# A minibinder against a tyrosine-bearing patch of a sigma-70 factor

A tyrosine projects from a helix of the target, and side chains from the binder's first and second strands gather around its ring. The target is a sigma-70 family RNA polymerase sigma factor from Erysipelotrichales, and the binder is a 94-residue miniprotein. All structures and outcomes here are computed predictions, and none has been tested experimentally.

Target sequence: MNSKEKIEYLKSYKDKKERLEFVKNQIQGVQAIKYTPSINSPKKSLCSYIEEKTLLEEELKSIEECVKGVKDDKARFVLEYRFLEFIPLSQIPDYMSFSYSQIYRYYEKGLEMIEI

Starting binder sequence: QSYELMKDVGQYAVFVFAEPDEEDPSKYIWNLFVEDVRDLSAPVIPLKAKSKEDLKIEVDEYLEENKENPNYEKIKNALNEGLELADEILKMIQ

In silico complex, binder last:
Amino acid sequence: MNSKEKIEYLKSYKDKKERLEFVKNQIQGVQAIKYTPSINSPKKSLCSYIEEKTLLEEELKSIEECVKGVKDDKARFVLEYRFLEFIPLSQIPDYMSFSYSQIYRYYEKGLEMIEI
Amino acid sequence: QSYELMKDVGQYAVFVFAEPDEEDPSKYIWNLFVEDVRDLSAPVIPLKAKSKEDLKIEVDEYLEENKENPNYEKIKNALNEGLELADEILKMIQ
């Protein structure tokens, strides 16, 4: 897997997390519908949303485990900040006592080391 | 000795750093990095070159390849500000 493909995989964490929140809200909203029937039935059943929720939770955990498997601590922290905590690379120096060039080097090292 | 400068340009963080080339320590490897700090789904722009002149070429090539980007004008402005930071670093070296 090349560096661009690894970045796309890691970036999907945010989209999956947002989708999970949407799916959780749909599950709650379906329960509320029982007192106000809709003219148009929902296209997805409660069961379908619960299945999607479980899959998203498993996928999010898998991405987290890939990042946490990076053995260099500094490279791992940069990837965690950028992809799991959604902190821009330019703001990571505020959390680590490193220059911008050092953060970029650890970012590249983390992408090289990560095994997906 | 390495040099770096950073500047915010709207929603973009722009930074430039120059570090000695390991193959020829009398020369510098130039990096220009542009990050959209409000939309982390947008790709980070990393440009690297073996001279300041080649860095300009990399910027021009990136812009030509990305003319269809909805944020093209903002990205173009950020990259041009990055080239200005590179000029300032060059003065520090000299």

That tyrosine is target Tyr100. The site also includes nearby Tyr104 and a stretch of the target from Arg82 to Ser90. Every substitution is made in the binder and compared with the reference, the best design so far, which is initially the starting sequence.

## The first strand and the loop near target Lys11

Glu4Tyr ranks far lower than the reference. Binder Glu4 rests against target Tyr100 and hydrogen bonds to the backbone of Tyr100 and Ser101, as well as to the Ser101 side chain. With tyrosine, no reliable binding arrangement is predicted, probably because a phenol cannot reproduce the carboxylate's hydrogen bonds.

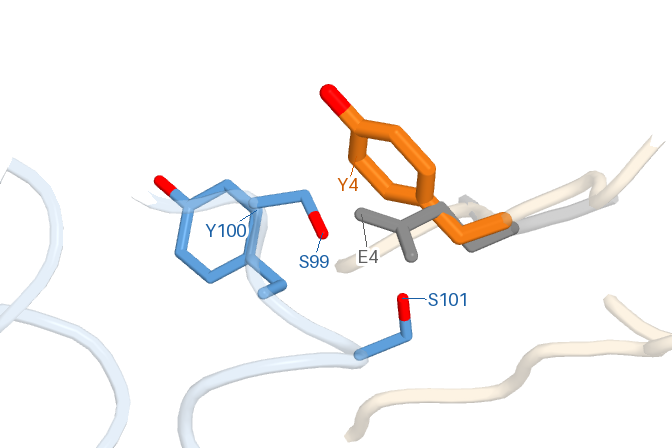
Glu4Tyr beside target Ser99, Tyr100 and Ser101, with the old side chain in gray, the new one in orange and target residues in blue. Dashes in these pictures mark polar contacts in a single prediction; only those that persist from model to model count as bonds in the text.

Ser41Tyr is predicted to be deleterious. Binder Ser41, in a loop, hydrogen bonds through its backbone to target Lys11. Tyrosine could in principle keep that bond, so its bulk may be the difficulty, but the variant's placement is too uncertain to tell.

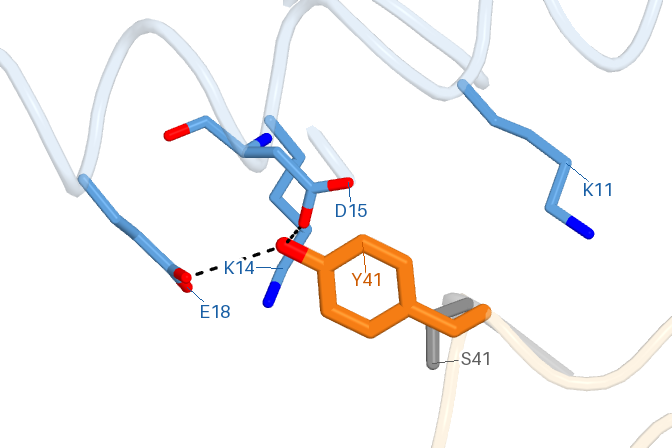
Ser41Tyr with target Lys11, Lys14, Asp15 and Glu18.

With Glu4Met, predicted affinity is much lower. Methionine is flexible and close to glutamate in length, yet the complex again cannot be modelled with confidence. This suggests that the hydrogen bonds to target Tyr100 and Ser101 matter more than filling the space.

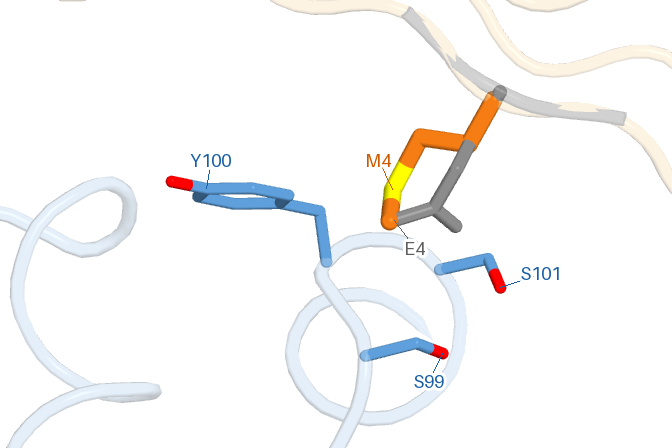
Glu4Met laid onto the reference pose, near target Ser99, Tyr100 and Ser101.

## The third strand at target Pro88 to Ser90

Glu35Trp underperforms badly in silico. Binder Glu35 forms a salt bridge with target Arg82, lies against Pro88 and Leu89, and hydrogen bonds to the backbone of Leu89 and Ser90 and to the Ser90 side chain. The variant has no dependable pose, and a large indole seems a poor match for these polar partners.

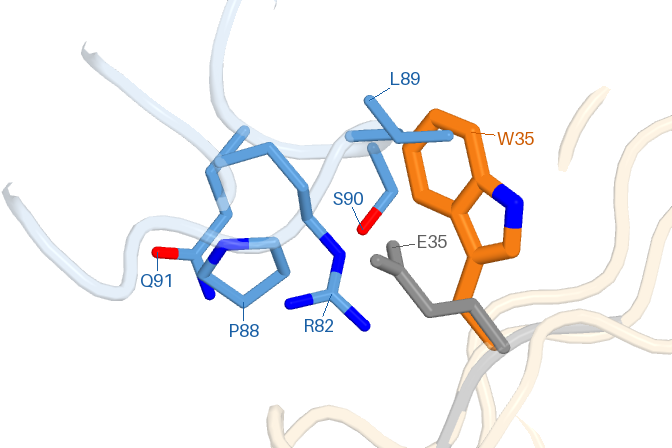
Glu35Trp overlaid on the reference pose, with target Arg82, Pro88, Leu89, Ser90 and Gln91.

Glu35Tyr also ranks far lower and leaves the binder's position unresolved. Tyrosine offers a hydroxyl, but at the end of a rigid ring it presumably cannot replace glutamate's bonds to target Leu89 and Ser90.

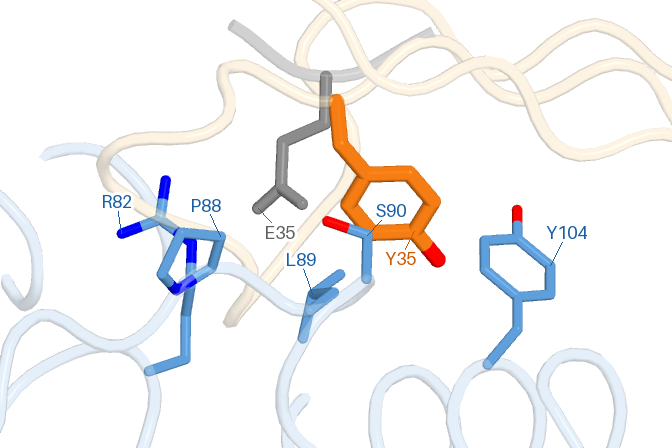
Glu35Tyr laid onto the reference pose, with target Arg82, Pro88, Leu89, Ser90 and Tyr104.

## The binder's loops

Val44Leu is predicted to be strongly beneficial. Binder Val44 only grazes target Arg82, whereas leucine, longer by a carbon, reaches the ring of target Tyr104. This hydrophobic contact is the likely source of the gain, which comes even though binder Glu35 loses its salt bridge to target Arg82. The design becomes the reference.

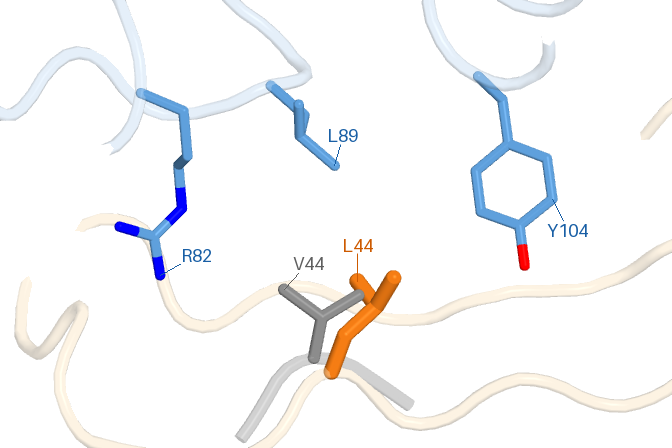
Val44Leu with target Arg82, Leu89 and Tyr104.

Ser2Ala leaves the ranking essentially unchanged. Neither residue makes lasting contact with the target from this spot near the binder's amino terminus, and the reference keeps serine.

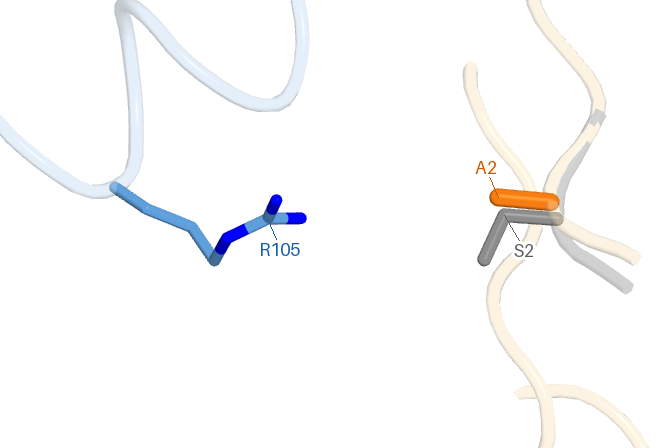
Ser2Ala with target Arg105.

Predicted affinity is lower for Leu40Pro. Binder Leu40 sits against target Arg82, Phe86 and Pro88, and its backbone hydrogen bonds to Arg82. Proline preserves all of this except the packing against Arg82. Its shorter reach may account for the decline, as may the constraint it places on the loop.

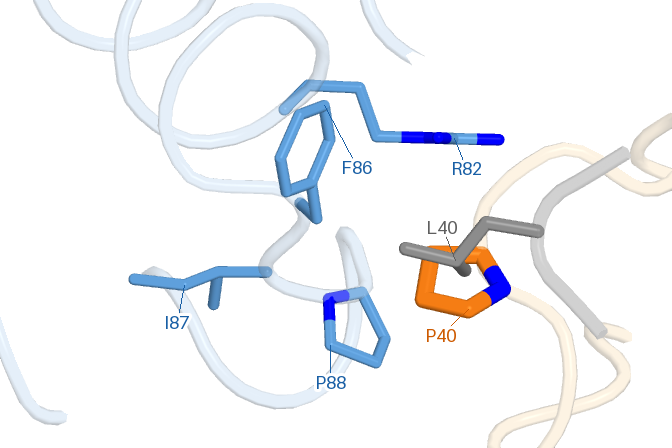
Leu40Pro with target Arg82, Phe86, Ile87 and Pro88.

## The strands facing target Ser90, Tyr100 and Tyr104

Met6Thr is predicted to be neutral. On the binder's first strand, threonine touches target Tyr100 as methionine does, so this contact does not appear to require a long side chain. Methionine stays in the reference.

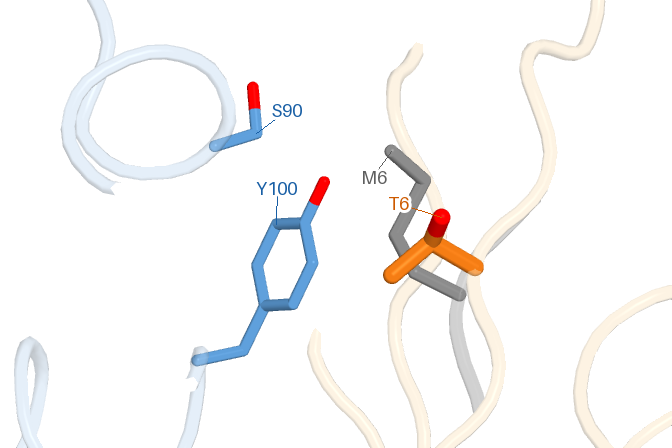
Met6Thr with target Ser90 and Tyr100.

Glu35Phe ranks far below the reference. Even without its salt bridge, binder Glu35 lies against target Pro88 and Leu89 and hydrogen bonds to Leu89 and Ser90. The phenylalanine side chain cannot form those bonds, and no convincing complex emerges. Since every replacement tried here is aromatic, the cost of lost hydrogen bonds cannot be separated from that of added bulk.

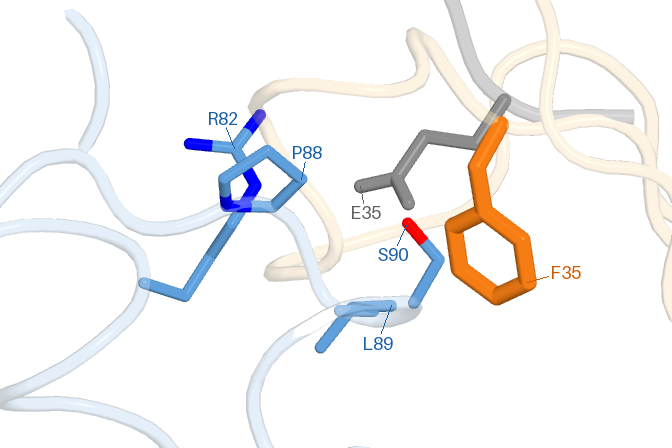
Glu35Phe overlaid on the reference pose, with target Arg82, Pro88, Leu89 and Ser90.

Phe17Asn performs about as well as the reference in silico. On the second strand, binder Phe17 leans on target Ser101 and Tyr104, and asparagine exchanges that packing for a hydrogen bond to Ser101. Binder Phe33 gains contact with target Tyr100, while binder Glu4 loses its packing against target Ser99 and Tyr100 and its bond to the Tyr100 backbone. The gains and losses may cancel, and the substitution is not kept.

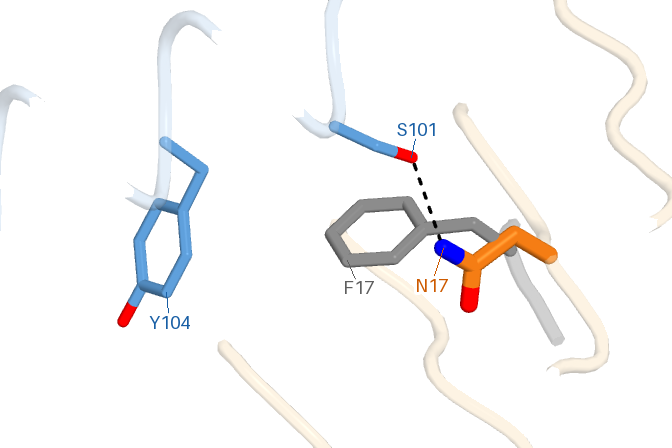
Phe17Asn with target Ser101 and Tyr104.

Phe17Trp ranks higher. The indole keeps the contacts with target Ser101 and Tyr104 and extends to Tyr100, while binder Leu44 picks up target Tyr107. A ring system broad enough to span Tyr100 and Tyr104 plausibly explains the improvement. Trp17 joins Leu44 in the reference.

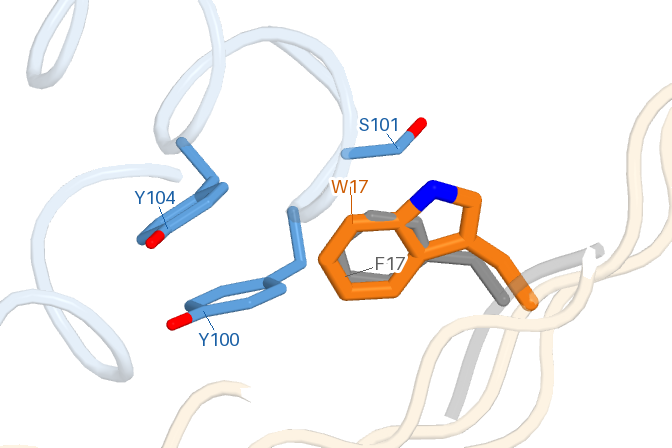
Phe17Trp with target Tyr100, Ser101 and Tyr104.

With Phe15Thr, predicted affinity is higher. Binder Phe15, also on the second strand, touches target Ser90 and Tyr100, and threonine retains only Tyr100. Binder Leu44 meanwhile moves from target Tyr107 to Tyr104. A small, strand-favoring residue may let its neighbors settle better, though the contacts alone do not establish why. This design is the new reference.

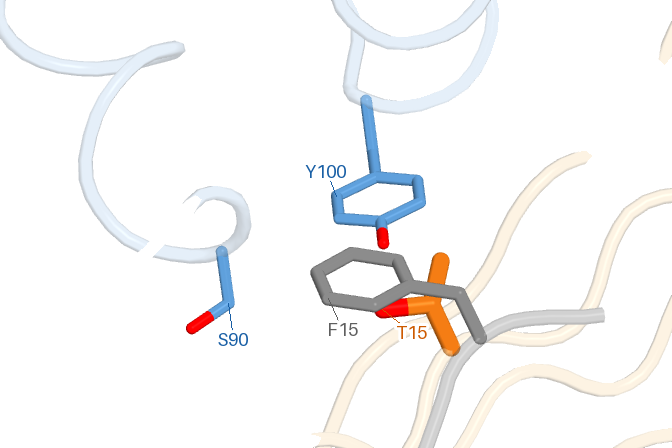
Phe15Thr with target Ser90 and Tyr100.

## The loop after the third strand

Leu44Trp is predicted to be strongly deleterious. The new side chain leaves target Tyr104 and lies against target Ile7, Phe83 and Tyr107. Binder Phe33 gains target Leu89, but both it and binder Trp17 lose target Tyr100. The indole seems too large for leucine's place, finding new partners at the expense of the central aromatic packing.

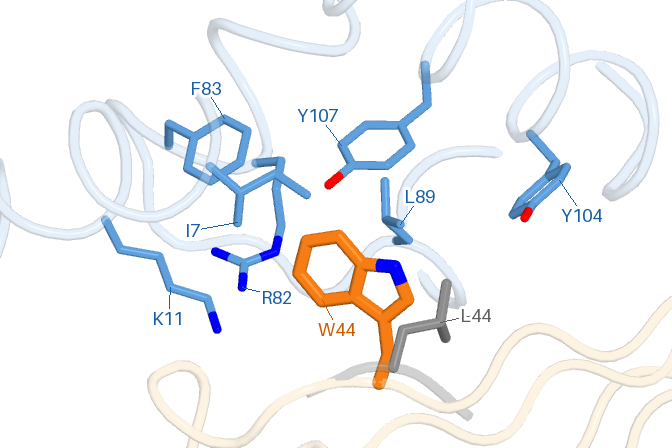
Leu44Trp with target Ile7, Lys11, Arg82, Phe83, Leu89, Tyr104 and Tyr107.

Ala42Asp underperforms by a wide margin in silico. Binder Ala42 just brushes target Lys11, whereas aspartate sits against target Ile7. Binder Thr15 gains target Tyr104, but binder Leu44 loses it, and binder Trp17 and Phe33 both lose target Tyr100. A change at the rim appears to shift the binder and loosen its grip on the tyrosines.

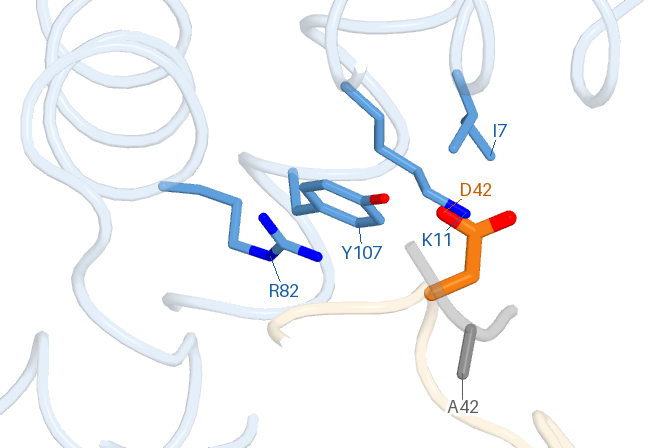
Ala42Asp with target Ile7, Lys11, Arg82 and Tyr107, the old binder laid onto the new pose.

Ala42Glu ranks level with the reference and is not carried forward. Like alanine, glutamate makes only glancing contact with target Lys11. Negative charge alone is therefore unlikely to explain the aspartate result, which may reflect that residue's shorter side chain or different backbone preferences.

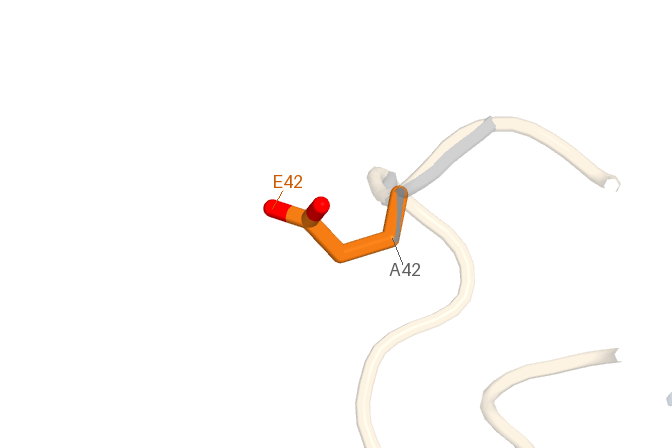
Ala42Glu, with no target residue near enough to be drawn.

## The whole interface

The best design is Phe15Thr + Phe17Trp + Val44Leu. It ranks far higher than the starting binder, and its interface is predicted with confidence.

Final binder sequence: QSYELMKDVGQYAVTVWAEPDEEDPSKYIWNLFVEDVRDLSAPLIPLKAKSKEDLKIEVDEYLEENKENPNYEKIKNALNEGLELADEILKMIQ

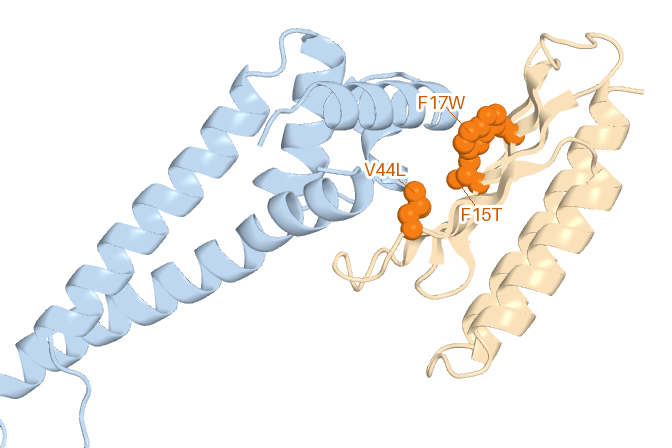
The final complex, with the target in pale blue, the binder in pale orange and the side chains of Phe15Thr + Phe17Trp + Val44Leu as orange spheres.

The predictions favor a binder that covers target Tyr100 and Tyr104 with well-fitted side chains and anchors itself with glutamates. Binder Glu4 hydrogen bonds to the target backbone at Tyr100 and Ser101, and binder Glu35 does so at Leu89 and Ser90. Around the tyrosines, the preferred binder residues are a broad aromatic at position 17, a small threonine at 15 and a medium-sized aliphatic leucine at 44. Leucine is also favored over proline at binder position 40, against target Arg82, Phe86 and Pro88.

Binder Phe33 touches both tyrosines and binder Glu19 forms a salt bridge with target Arg105, but neither is varied, so their importance is untested. The binder tolerates alanine at position 2, threonine at 6 and glutamate at 42 without predicted gain. The choices to avoid in these models are aromatic or hydrophobic replacements for the anchoring glutamates, proline at 40, tyrosine at 41, aspartate at 42 and tryptophan at 44.